# Side-chain swaps in a nanobody against a PIN domain protein

The target was a PIN domain-containing protein from Rhodobacterales.

Target sequence: MKAVLDACVLYPTVLREILQGAAAAGLYDPVFSERILREWVLATAKLGADAPATAVGEAATLRAAFPRALTRERPEIEARLLLPDPNDVHVLATAIASGADAIVTFNAQDFPGHVLAAEGIARKPEILFRPPDEGL

Starting nanobody: EVQLQESGGGLVQAGGSLRLSCAASGRTFSISEIGWFRQAPGKEREFVAEIFRNGVTTYYADSVKGRFTISRDNAKNTVYLQMNSLKPEDTAVYYCAALEWGEPGFDYWGQGTQVTVSS

Predicted starting complex, target first:
């Protein structure tokens, strides 16, 4: 399974490390773009003045660990896509460009099922890569 | 595993209203969205509306925005499509469909209910 990692699942350290470990164990093939990594780094600014610099180093480690995961941004694909928030279009375009099977995100609502089904792409909540904390 | 049953279709004059119901049963805890789709004779099935499990997040096709409203009754495990200001071009078989968490597409479909709008 090839899956795009949305910035929101890279932001929390414990989850990012779980997703990295699963990828290193060969459980899935991660995909991301420079814009996804930048959004993650910029999101850390609210944690303190030094947090973005730390996140830059963590992003560099992620690139080095998974060199095939980095996917070129595709503005021509983005131009043809419509999502409720235009700022999410680049994530879907990355999934299309890389031939990904899924997008891993907390924000399933930002990727409506009728849009993703037309592309044959699933949404995966992050909990599929760890034991449930509680039952439904 | 998940069974869907549509009801509420029928014949109505242009400008009229109908309310469709989609009753879900079985293992519904894994369903992230329920949507309505429609298919007119000789045309491809098209998206109409969908509602997320939270009962609040909804999406509509441009052709029905402002005329159709999707809603959910938690007590009855039923999704509704309120169709107002109906036009002859709304004539189709309407299907409800369910999307399971982690799946690429809507895998559970009802049998459909006919909506016919006369001019």
């Amino acid at each position: 399974m090839k899956a795009v990692l949305d910035a929101c699942v890279l932001y929390p350290t414990v989850l990012r490390e779980i997703l990295q470990g699963a990828a290193a164990a060969g459980l899935y093939d991660p995909v991301f773009s420079e814009r996804i990594l930048r959004e993650w780094v910029l999101a850390t600014a609210k944690l303190g003045a030094d947090a973005p610099a730390t996140a830059v180093g963590e992003a560099a480690t992620l690139r080095a660990a998974f060199p095939r995961a980095l996917t070129r941004e595709r503005p021509e694909i983005e131009a043809r896509l419509l999502l409720p928030d235009p700022n999410d279009v680049h994530v879907l375009a990355t999934a299309i460009a890389s031939g990904a099977d899924a997008i891993v995100t907390f924000n399933a609502q930002d990727f409506p099922g009728h849009v993703l089904a037309a592309e044959g792409i699933a949404r995966k909540p992050e909990i599929l890569f760890r034991p449930p904390d509680e039952g439904l | 595993e998940v069974q869907l049953q549509e009801s509420g279709g029928g014949l109505v004059q242009a400008g009229g209203s109908l309310r469709l119901s989609c009753a879900a049963s079985g293992r519904t805890f894994s369903i992230s969205e329920i949507g309505w789709f429609r298919q007119a004779p000789g045309k491809e099935r098209e998206f109409v509306a969908e509602i997320f499990r939270n009962g609040v997040t909804t999406y509509y096709a441009d052709s029905v925005k402002g005329r159709f409203t999707i809603s959910r009754d938690n007590a009855k495990n039923t999704v509704y499509l309120q169709m107002n200001s109906l036009k002859p071009e709304d004539t189709a078989v309407y299907y409800c469909a369910a999307l399971e968490w982690g799946e690429p597409g809507f895998d559970y479909w009802g049998q459909g209910t006919q909506v016919t709008v006369s001019s």

All structures and changes in binding described here were computed predictions, with nothing measured in the lab.

## Candidate 1: F52N

With F52N in CDR2, the nanobody was predicted to bind far worse than the starting design, which served as the baseline. The phenylalanine ring had rested against target A108, Q109 and P112, and with asparagine the complex could not be modelled reliably. A small polar amide probably could not replace that broad nonpolar contact.

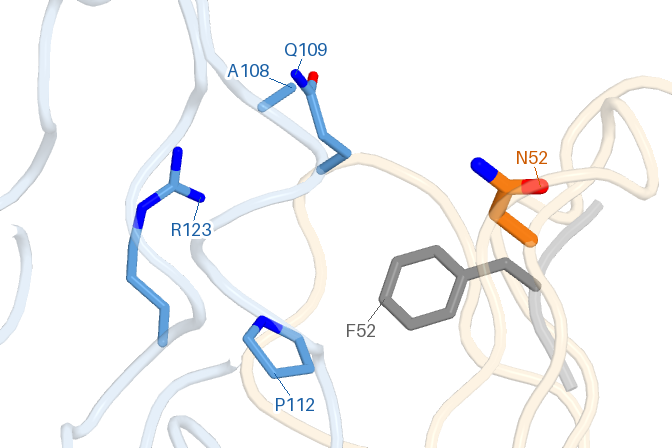
F52N is shown with the old side chain in gray, the new one in orange, and target A108, Q109, P112 and R123 in blue. Each close-up shows one of several predicted models, with close polar atoms joined by dashes; the description keeps to bonds found in a majority of the models.

## Candidate 2: G102K

The CDR3 swap G102K lowered predicted affinity and was dropped. The glycine backbone had hydrogen-bonded to target K124, whereas the lysine variant had no dependable placement. A long, positive side chain may have been unwelcome beside target R123 and K124.

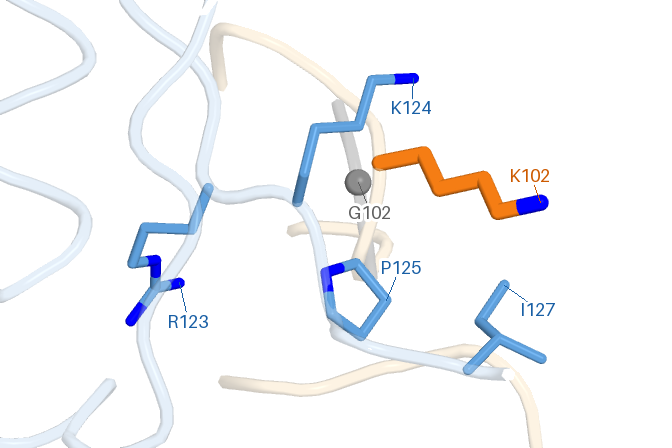
G102K is shown near target R123, K124, P125 and I127.

## Candidate 3: E50Q

E50Q, in CDR2, made a far poorer predicted binder. The glutamate had lain against target H114, hydrogen-bonding to its side chain and to the backbone of target G113 and H114. Glutamine left the binding mode uncertain despite its similar size, suggesting that this network needed a charged carboxylate with both oxygens able to accept hydrogen bonds.

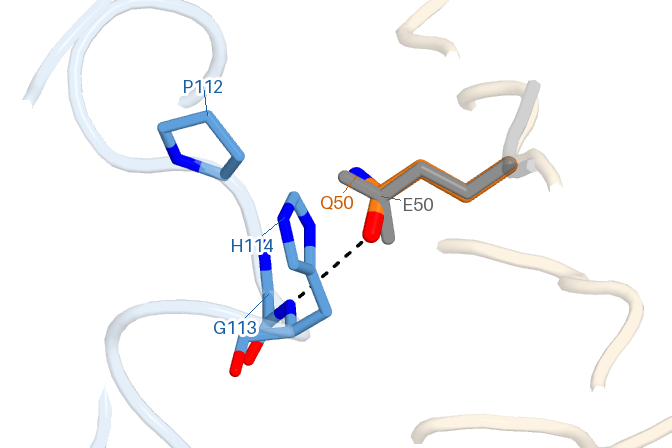
E50Q appears beside target P112, G113 and H114.

## Candidate 4: Y59K and F106Q

Together, Y59K in CDR2 and F106Q in CDR3 were far inferior by the score. The tyrosine had covered target P84, P112 and H114 and hydrogen-bonded to the backbone of target Q109, while the phenylalanine had met target G113. No trustworthy complex emerged without these rings. Lost aromatic packing was a plausible cause, but this candidate could not separate the two swaps.

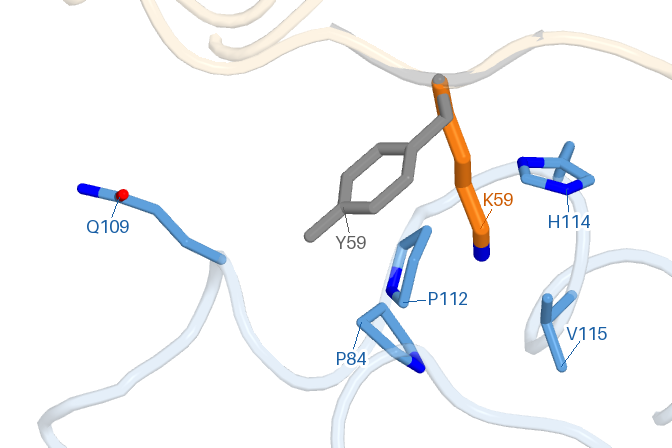
Y59K is laid onto the earlier design's pose, near target P84, Q109, P112 and H114.

## Candidate 5: E103A

Predicted affinity was essentially unchanged by E103A in CDR3, so the baseline stayed. Both glutamate and alanine only grazed target A122. Nearby, binder F106 gained contact with target A117, and binder P104 lost contact with target A122. The side chain at 103 seemed to contribute little.

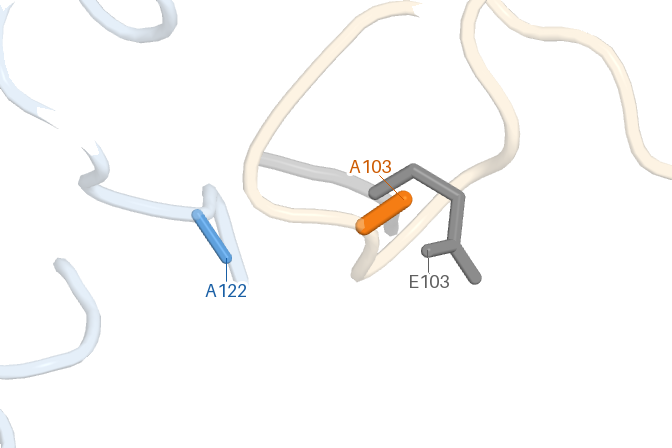
E103A is shown with target A122.

## Candidate 6: P104L

The candidate carrying P104L in CDR3 was expected to be a weaker binder. Proline had sat against target G120 and A122, but the leucine variant could not be placed with confidence. Leucine may have given up proline's restraint on the loop without adding a compensating interaction.

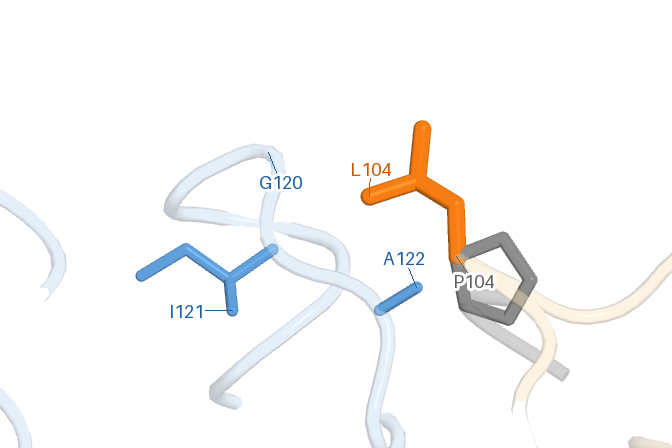
P104L appears next to target G120, I121 and A122.

## Candidate 7: S32P

After S32P in CDR1, the nanobody was predicted to bind worse. Serine had only brushed target R123, and the new binding mode was unresolved, so contacts did not explain the loss. Proline, which restricts the backbone and lacks an amide hydrogen, may have distorted the loop.

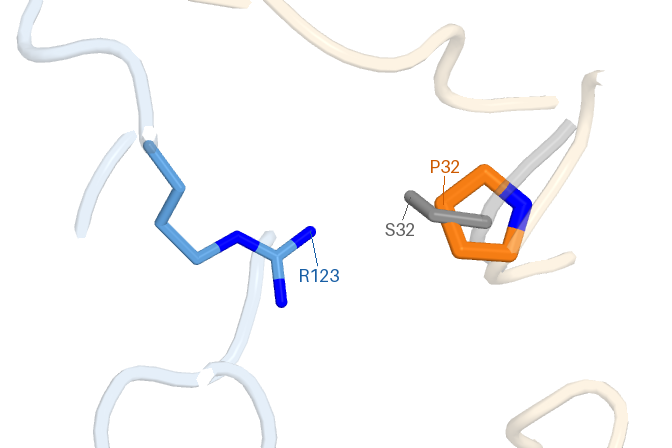
S32P is shown with target R123.

## Candidate 8: Y59F and P104K

Pairing Y59F in CDR2 with P104K in CDR3 raised predicted affinity, and both swaps entered the baseline. Phenylalanine kept the ring's contacts with target P84, P112 and H114 but gave up the hydrogen bond to the backbone of target Q109. Lysine retained proline's contacts with target G120 and A122 and also reached target I121 and D101, forming a salt bridge with the aspartate.

Elsewhere, binder L99 came against target G113, and binder G102 gained a backbone-to-backbone hydrogen bond with target R123. The new charge pair offered an attractive explanation, although neither swap could be credited from this candidate alone.

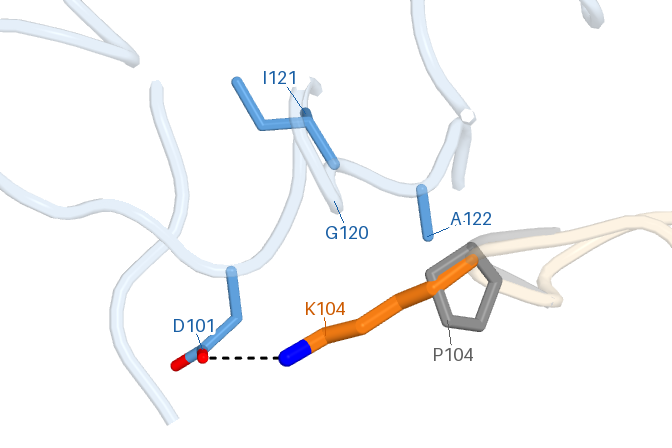
P104K appears among target D101, G120, I121 and A122.

## Candidate 9: E33Y

E33Y in CDR1 gave a much weaker predicted binder than the new baseline. The glutamate had formed a salt bridge with target R123 and a hydrogen bond to the backbone of target G113. With tyrosine, no reliable arrangement was found. A bulky neutral ring could not supply the charge pairing and may also have crowded the site.

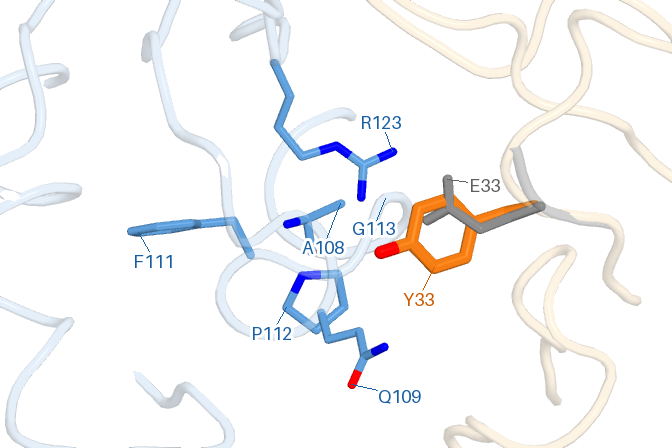
E33Y is laid onto the earlier design's pose, near target residues including P112, G113 and R123.

## Candidate 10: G102W

Predicted affinity fell sharply with G102W in CDR3. In the baseline, the glycine backbone had bonded to that of target R123, but the tryptophan variant's position was uncertain. Since lysine had also done poorly, this close approach probably required glycine's small size or backbone freedom.

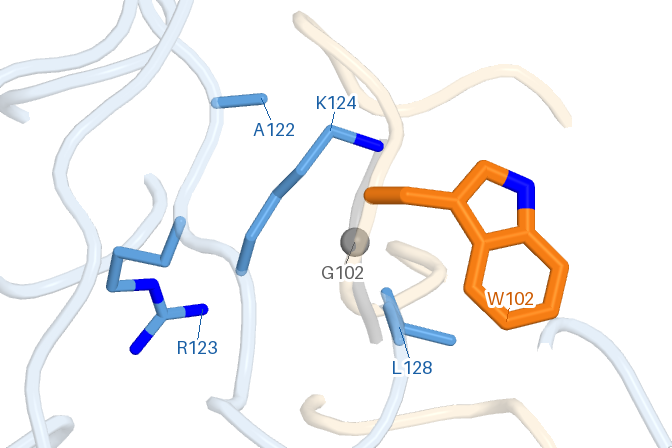
G102W is shown near target A122, R123, K124 and L128.

## Candidate 11: F59G

The CDR2 swap F59G was far inferior to the baseline by the score. It removed the ring that had lain across target P84, P112 and H114, and left no convincing model of the complex. Aromatic rings fit well against prolines, and glycine presumably left that surface uncovered.

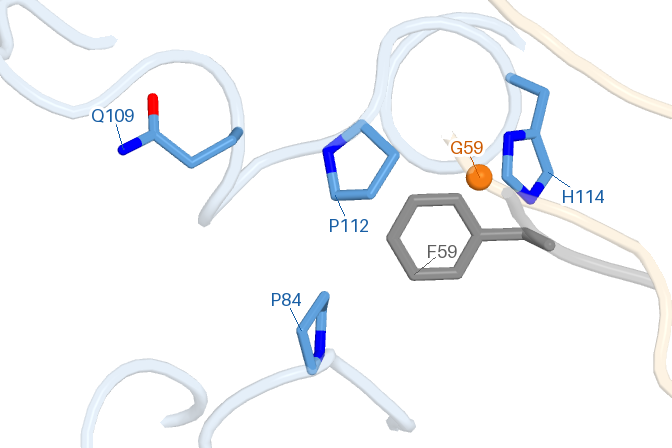
F59G appears beside target P84, Q109, P112 and H114.

## Candidate 12: F106L

With F106L in CDR3, the design was predicted to bind much worse. The baseline phenylalanine had touched G113, H114 and A117 on a target helix, while the leucine variant could not be positioned reliably. Hydrophobicity alone was apparently insufficient, and the ring's reach and flat shape probably mattered.

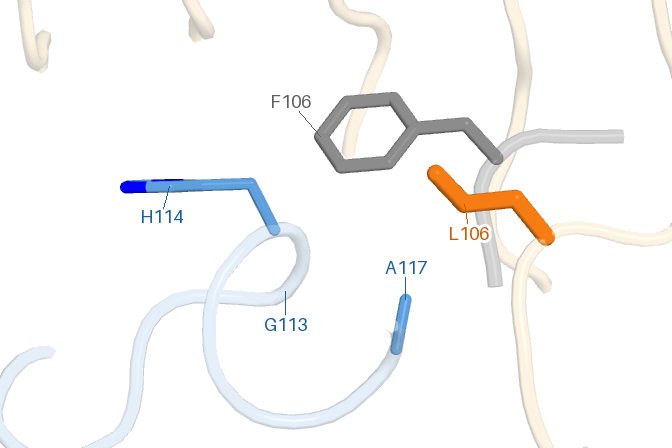
F106L is shown with target G113, H114 and A117.

## Candidate 13: K104Y

K104Y in CDR3 produced a poorer predicted binder, so lysine stayed. Tyrosine still met target G120 and A122 but lost contact with target I121 and D101, including the salt bridge. Along with the earlier leucine result, this suggested that a far-reaching positive charge was worth more here than bulk.

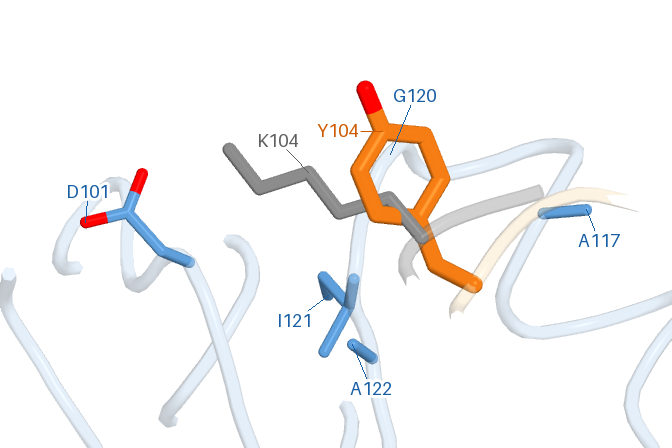
K104Y appears near target D101, A117, G120, I121 and A122.

## Candidate 14: W101L

The design with W101L in CDR3 was expected to be a stronger binder and became the baseline. Tryptophan had leaned on target A108, whereas leucine settled against target P125. Binder S32 and G102 lost their hydrogen bonds to target R123, and binder L99 lost contact with target G113. The smaller hydrophobic side chain may have fitted more comfortably, but given those losses, the contacts did not fully explain the gain.

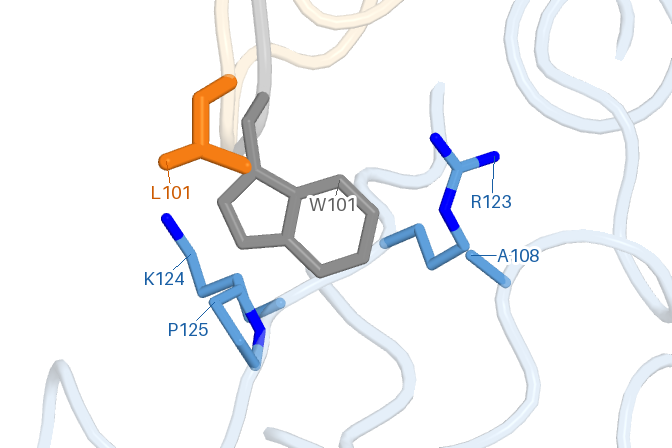
W101L is shown among target A108, R123, K124 and P125.

## Candidate 15: F59Y

Restoring the original CDR2 tyrosine through F59Y lowered predicted affinity, and phenylalanine was kept. In this baseline, phenylalanine had contacted target P84, Q109 and P112. Tyrosine touched target P84, P112 and H114 and again hydrogen-bonded to the backbone of target Q109, while binder S32 regained its bond to target R123.

This comparison isolated the hydroxyl and showed that added hydrogen bonds need not improve a prediction. One possible reason was that stripping water from the hydroxyl cost more than its bond returned.

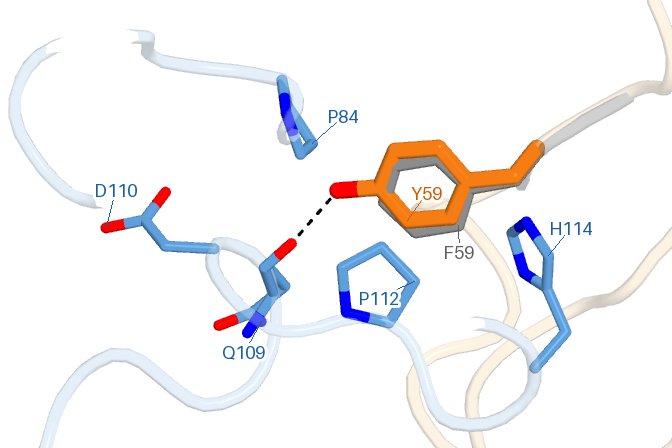
F59Y appears with target P84, Q109, D110, P112 and H114.

## Candidate 16: S32E

Predicted affinity was higher with S32E in CDR1, and the swap was retained. Serine had made only glancing contact with target R123, but glutamate formed a salt bridge to it, alongside binder E33. That pairing apparently outweighed the contacts lost by binder T57 and F59 with target Q109, and by binder F106 with target H114.

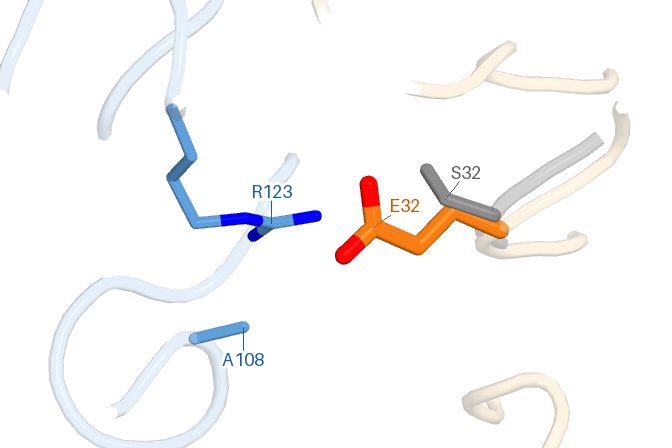
S32E is shown near target A108 and R123.

## The final design: S32E, Y59F, W101L and P104K

Candidate 16 was the best design overall. With these four swaps it was predicted to bind far better than the starting nanobody, although confidence in its modelled interface was only moderate.

Final sequence: EVQLQESGGGLVQAGGSLRLSCAASGRTFSIEEIGWFRQAPGKEREFVAEIFRNGVTTFYADSVKGRFTISRDNAKNTVYLQMNSLKPEDTAVYYCAALELGEKGFDYWGQGTQVTVSS

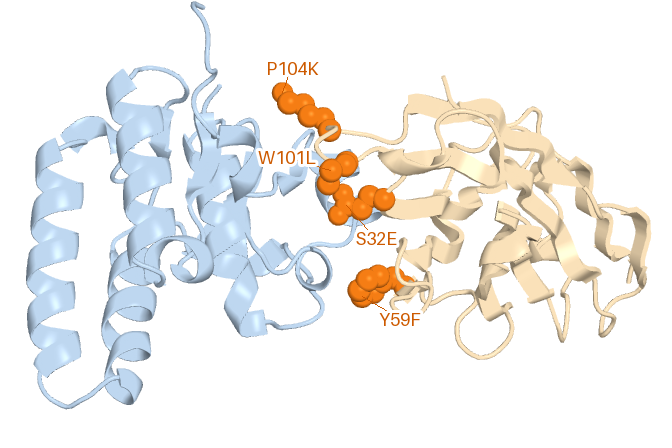
The whole final complex is shown with the target in pale blue, the binder in pale orange, and side chains that differ from the start as orange spheres.

## What the predictions favored

The predictions favored charges matched to specific target sites: glutamates at binder positions 32 and 33 for target R123, and lysine at binder position 104 for target D101. Binder position 50 called for glutamate to hydrogen-bond around target H114, which the untested framework residue F47 also contacted.

Phenylalanines at binder positions 52, 59 and 106 carried much of the packing, over target A108 and Q109, P84 and P112, and G113 and A117 respectively. In CDR3, leucine was preferred to tryptophan at 101 and glycine did best at 102, while 103 tolerated alanine.

The changes to avoid in the binder were removing those three rings, neutralizing E33 or E50, putting a large side chain at 102, placing proline at 32, and using uncharged bulk at 104. Even the conservative-looking swaps E50Q, F106L and F59Y reduced predicted affinity.